# Editing a minibinder against a fungal SSCRP protein

The target is an SSCRP protein from leotiomyceta, possibly a single domain of it, and the binder is a helical miniprotein of 92 residues.

Target sequence: MKTFTITTSLALLVATISAAPSSKRQFDVSVTFNGADGASYFQAFPADDSVQPITNPLSVSSISSPGGGFCSFFGADGSETVVIGDETSIVAPPQVQVSGSCQTE

Starting design: LFFIYLLVYRNPGLAFRLLLRFIRETEDFSKEDIDMIFEIIVEGKKINVRKARRHFIYFVKKIANSKNFDKEETKRYARIMGLERVIKQYIQ

In silico complex, binder last:
Amino acid sequence: MKTFTITTSLALLVATISAAPSSKRQFDVSVTFNGADGASYFQAFPADDSVQPITNPLSVSSISSPGGGFCSFFGADGSETVVIGDETSIVAPPQVQVSGSCQTE
Amino acid sequence: LFFIYLLVYRNPGLAFRLLLRFIRETEDFSKEDIDMIFEIIVEGKKINVRKARRHFIYFVKKIANSKNFDKEETKRYARIMGLERVIKQYIQ
């Protein structure tokens, strides 16, 4: 009795995920956040100017973009860093980043 | 230049005319920069505060070394937008 009920619920969850593919053509900007001592992380941002949270606690010293985006990133201490195209911009002063948004270049 | 971003927020027609005059008198802007400026003006009524801040910071980065750069006026507008600390690295 219980086993077929659980299987039915799992199938619905899988079908929901599979049935909702993105219908929009949208580029993600893969942004690299550089900290001290060679530490870094990356995060993808859709190029639709939506605000995306950043939860990595690393203190960021610079932000690099591979191109295709025009992005801004907001830091926990009030920094606002702009990266356009293929460039690296300094976070002044170094600080944790809390949100970002990208549009197409 | 940067006051044009504030005017685009409030009066895009005037901002457009002033920006065109400024572009004609400045040799430091590339075609890509000019195209970006026109996009901002054309969409001026659609630009939100976040986009206005992003474009303002970009223009400060581009014009900081230009012959026509007015450092004190740039600081004044940055203070109004809450961006004085942000642009400090570009206007030394």

The design lays helix 4 across the target's strands. Binder R54 hydrogen bonds to target S72, S101 and Q103 and forms a salt bridge with D49 in a target loop. Binder M36, H55, I57 and Y58 cover a nonpolar patch made of target F70, V82 and I84. Binder R53 and K61 pair with target E80 and E87, respectively.

All structures and binding outcomes here are computed, not measured. Each trial edits the reference, meaning the best design so far. Edited residues always belong to the binder.

## Trial 1: L83V and Q89N

L83V with Q89N: a far worse binder, as predicted. Both positions lie in helix 6, where L83 grazes target E80 and Q89 grazes target I90 and A92. Each edit shortens a side chain, and the variant has no reliable pose. Such light contacts do not explain so large a loss.

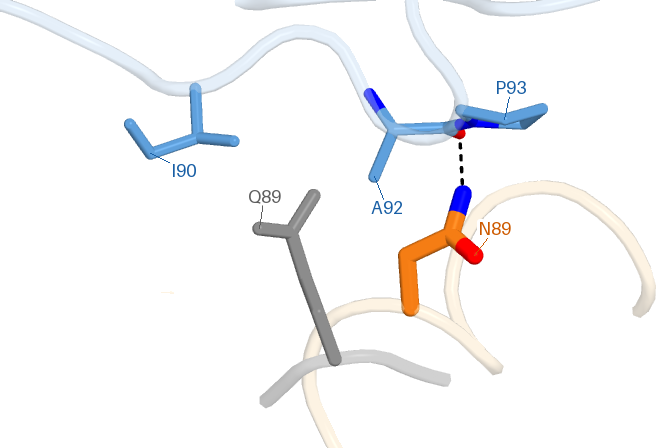
Q89N near target I90, A92 and P93, with the old side chain gray, the new one orange and target residues blue. The close-ups each come from a single predicted structure, whose polar contacts are dashed; only those that persist from model to model count as bonds in the text.

## Trial 2: K51M and V86A

Carrying K51M and V86A, the binder is probably far weaker than the reference. K51, in helix 4, rests against target D49, and V86, in helix 6, against target E80. Methionine removes a positive charge beside an acid, while alanine offers less packing surface. Either could explain why the model cannot place this variant with confidence.

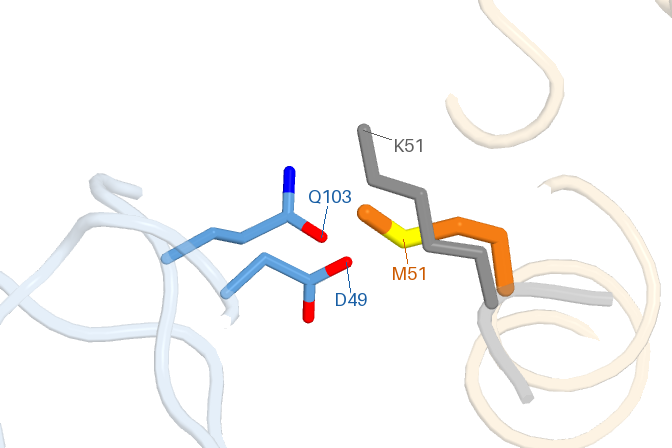
K51M with target D49 and Q103.

## Trial 3: K51E and I57Y

Predicted binding after K51E and I57Y, both in helix 4, is weaker. E51 leaves target D49, as like charges might, and hydrogen bonds to target Q103. The bulkier Y57 keeps isoleucine's contact with target V82 but loses target E80. The pose shifts: binder L20 reaches target F70, but binder M36 leaves the nonpolar patch and K61 loses its bond to the target backbone. The gains apparently do not cover the losses.

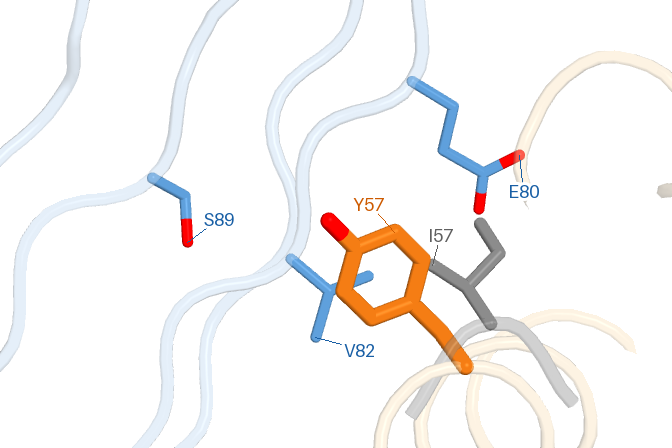
I57Y with target E80, V82 and S89.

## Trial 4: V49K and H55Y

Per the model, binding after V49K and H55Y moves upward. Both sit in helix 4, but position 49 makes no lasting target contact with either side chain. H55 lies against target F70. Y55 keeps that contact and also reaches target Q103, packing and hydrogen bonding there.

A ring with a polar tip suits this border between aromatic and polar surface, so tyrosine is the likelier contributor, though it is not tested alone. Binder M36 releases target I84, and binder K51 releases target D49. Both edits carry forward into the new reference.

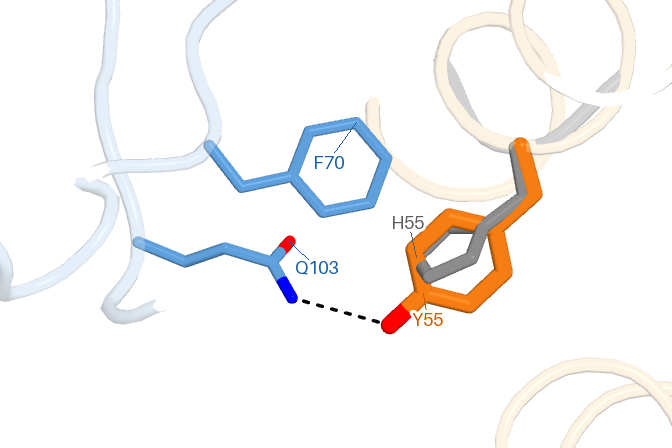
H55Y with target F70 and Q103.

## Trial 5: K61E and L83Y

K61E with L83Y: a worse binder in the prediction. From helix 4, K61 pairs with target E87 and hydrogen bonds to target S89 and the V82 backbone. Glutamate loses all of this and only brushes target V82, plausibly because it brings negative charge to an acidic site. Y83 loses leucine's faint contact with target E80. Binder L20 and R24 gain contacts as M36 leaves target F70, but the reference stands.

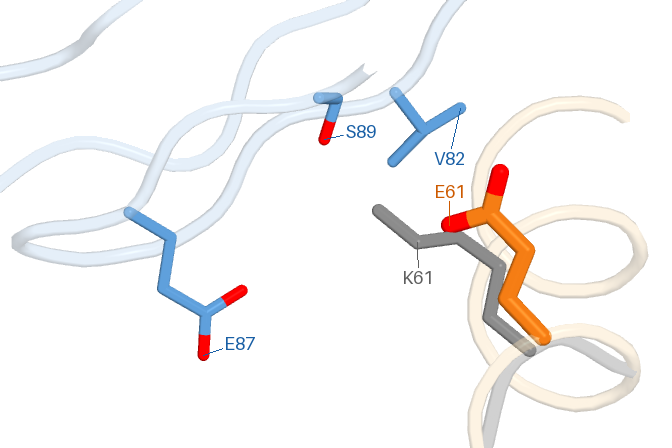
K61E with target V82, E87 and S89.

## Trial 6: R54F and V86A

With R54F and V86A, the binder is expected to be far weaker than the reference, and no dependable pose emerges. R54, central to helix 4, packs on target F70 and V82 while its charged tip binds target D49, S72, S101 and Q103. Phenylalanine can pack but cannot supply that polar network. V86A also trims the side chain against target E80, so the cause may be shared.

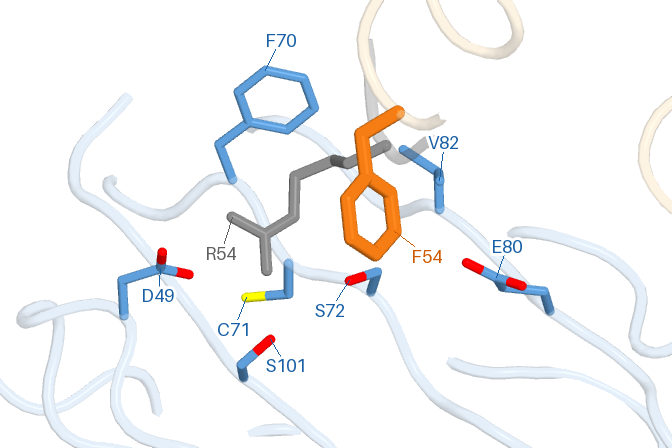
R54F, overlaid on the reference pose, with target D49, F70, C71, S72, E80, V82 and S101.

## Trial 7: K61E and V86A

Computed binding after K61E and V86A is far weaker. The charge facing target E87 is again reversed, and the side chain against target E80 shrinks. K61E retains a pose alongside L83Y in trial 5, but here none is convincing. That contrast, together with trials 2 and 6, suggests that alanine is a poor substitute for V86.

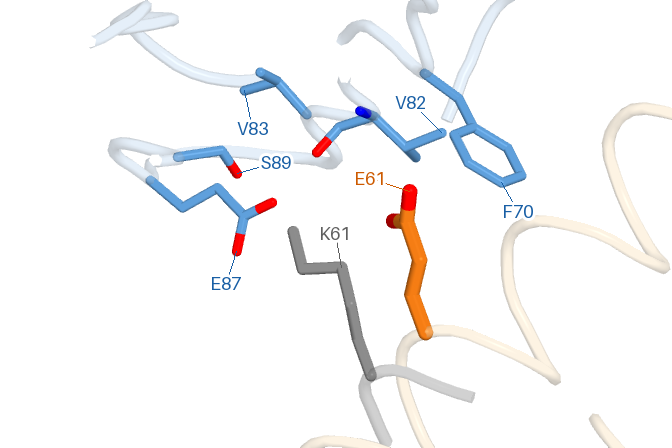
K61E, overlaid on the reference pose, with target F70, V82, V83, E87 and S89.

## Trial 8: Y55D and Y58R

The model has binding falling far below the reference after Y55D and Y58R. These helix 4 tyrosines both cover target F70, with Y55 also reaching target Q103 and Y58 reaching target I84. The variant finds no settled position, probably because charged groups are poor replacements for rings on a nonpolar patch.

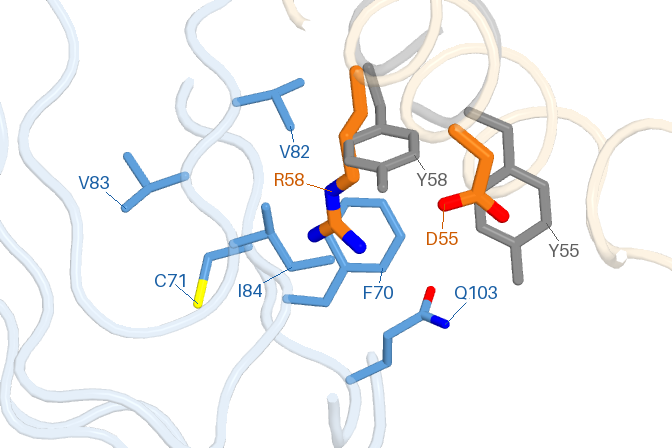
Y58R and Y55D, overlaid on the reference pose, with target F70, C71, V82, V83, I84 and Q103.

## Trial 9: R53N and Q89F

R53N with Q89F: a far better predicted binder. In helix 4, N53 gives up arginine's salt bridge with target E80 and only skims that residue. In helix 6, F89 packs against target I90 and A92, which glutamine scarcely reached. A hydrophobic ring suits those nonpolar side chains and may account for the gain, although neither edit is isolated.

Helix 2 also engages, with L20 on target F70 and R24 on target I84 and E105, while binder M36 withdraws. Similar contacts appear in trial 5, so they alone do not ensure improvement. Both edits join the reference.

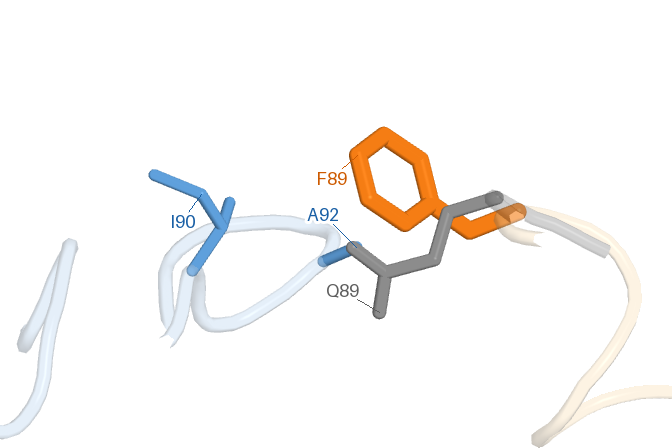
Q89F with target I90 and A92.

## Trial 10: R24M and E73Q

Carrying R24M and E73Q, the binder probably holds far more weakly than the reference, and its placement becomes uncertain. R24, in helix 2, lies against target I84 and forms a salt bridge with target E105. Methionine keeps a long nonpolar chain but drops the charge. E73, in helix 5, has no regular target contact, making R24M the more obvious suspect.

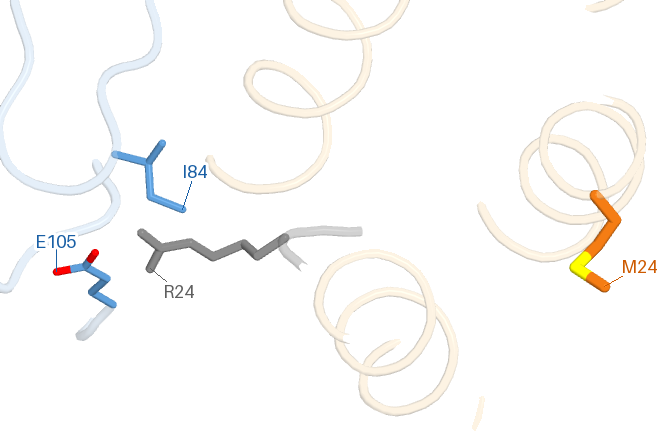
R24M, overlaid on the reference pose, with target I84 and E105.

## Trial 11: I23L and F38Y

Modelled binding after I23L and F38Y is far weaker, with no trustworthy pose. Neither I23 in helix 2 nor F38 in helix 3 touches the target consistently, so contacts offer no explanation. A changed branch point or an added hydroxyl might disturb how the binder's own helices pack.

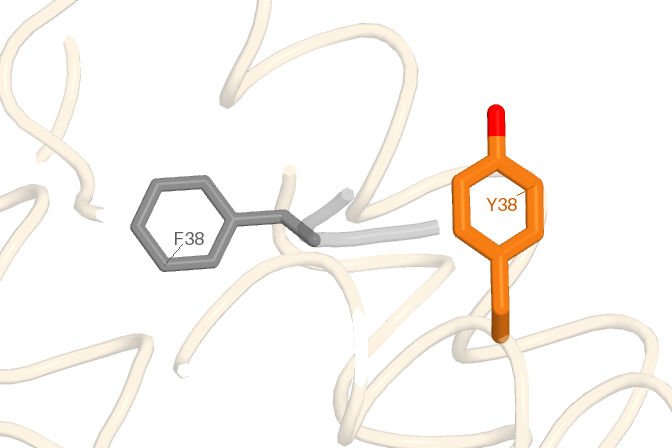
F38Y, overlaid on the reference pose, with no target residue close enough to draw.

## Trial 12: R50Y and I57M

Per the model, binding drops steeply after R50Y and I57M, both in helix 4. In the reference, R50 forms a salt bridge with target D49, hydrogen bonds to that residue's backbone and to target S101, and packs on target V51. Y50 keeps none of this, whereas M57 retains isoleucine's contacts with target E80 and V82, so the lost arginine seems the likelier cause. Binder R54 also loses target V82 and F89 loses target I90, although binder R17 gains a bond to target T104.

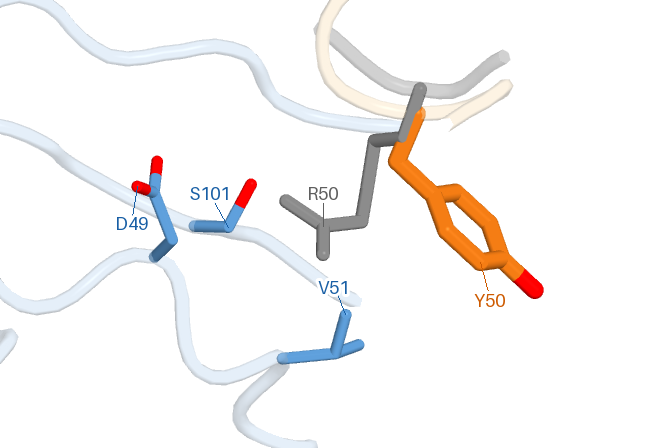
R50Y with target D49, V51 and S101.

## Trial 13: R24M and F89Q

R24M with F89Q: a far worse binder by prediction, lacking a credible pose. The edits remove the charge that pairs with target E105 and the ring that covers target I90 and A92. Earlier references dock with Q89, so the reversion alone may not explain the lost pose.

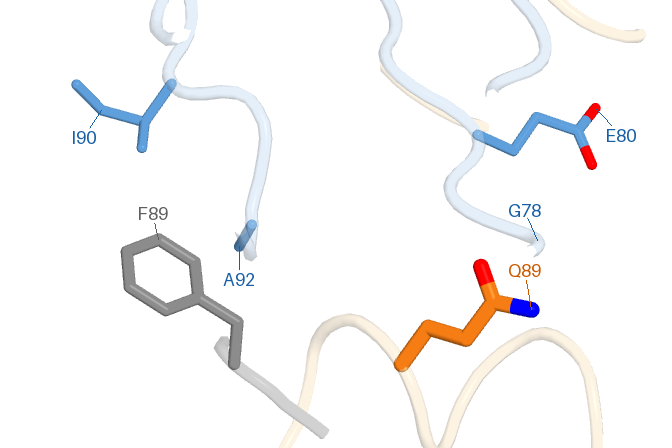
F89Q, overlaid on the reference pose, with target G78, E80, I90 and A92.

## Trial 14: R24M and N53R

With R24M and N53R, the binder is likely far weaker than the reference. R53 could in principle restore its salt bridge with target E80, but the model finds no firm pose to show it. R24M has now fared badly with three different partners, which points to the importance of the arginine facing target E105.

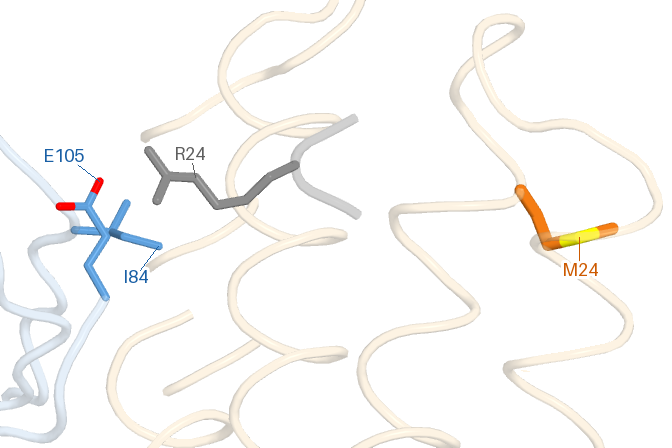
R24M, overlaid on the reference pose, with target I84 and E105.

## Trial 15: L20F and Y55E

Binding after L20F and Y55E is predicted to be weaker. In helix 2, F20 stays on target F70 but trades target I84 for E105, and binder R24 loses both of those residues, perhaps crowded out by the ring. E55 still touches target F70 but lacks tyrosine's hydrogen bond to target Q103. New contacts, from binder N53 to target E80 and binder R54 to target Q103, apparently do not compensate.

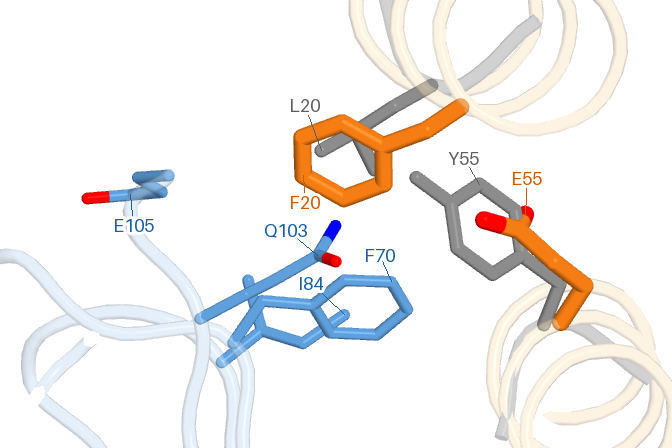
L20F and Y55E with target F70, I84, Q103 and E105.

## Trial 16: R54L and V86R

The model puts binding far below the reference after R54L and V86R, leaving the pose unresolved. Leucine cannot reproduce arginine's bonds to target D49, S72, S101 and Q103. R86 might pair with target E80, but it is much larger than the valine that packs there. As in trial 6, these positions change together, so their effects cannot be separated.

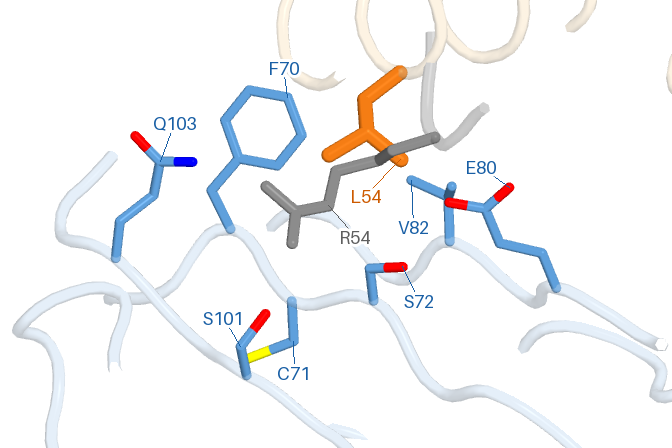
R54L with target F70, C71, S72, E80, V82, S101 and Q103.

## The final design

The best design comes from trial 9 and carries V49K, R53N, H55Y and Q89F. It is predicted to bind far better than the start, with a confidently modelled interface.

Final sequence: LFFIYLLVYRNPGLAFRLLLRFIRETEDFSKEDIDMIFEIIVEGKKINKRKANRYFIYFVKKIANSKNFDKEETKRYARIMGLERVIKFYIQ

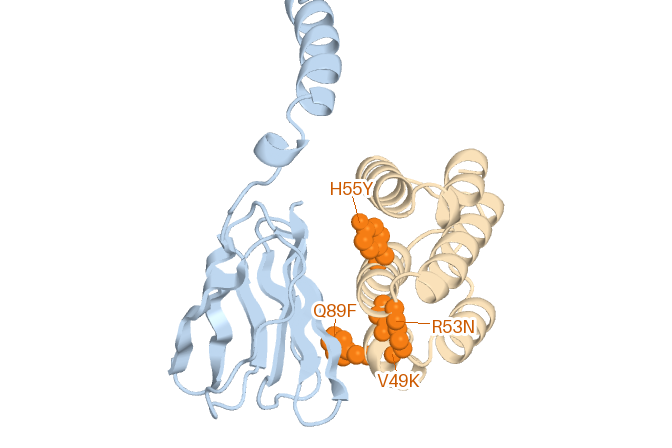
The final complex, with the target pale blue, the binder pale orange and side chains that differ from the start as orange spheres.

## What this target wants from a binder

The predictions favor a nonpolar center ringed by positive charge. Because the edits come in pairs, each preference is an inference.

Helix 4 carries most of the interface. Arginines at binder positions 50 and 54 supply charge and hydrogen bonds around target D49 and S101, with K51 also pairing with target D49. Binder K61 meets target E87, and R24 from helix 2 meets target E105. Not every acid needs a partner, since the best design has no salt bridge to target E80.

Over target F70, V82 and I84, the favored binder residues are L20, I57, Y55 and Y58, with Y55 also bonding to target Q103. In helix 6, the models prefer valine at 86 against target E80 and phenylalanine at 89 against target I90 and A92.

The predictions argue against removing the charge at binder positions 24, 50 or 54, placing acids at 51, 55 or 61, and swapping the central tyrosines for charged residues. Even conservative edits away from the interface can accompany a large predicted loss.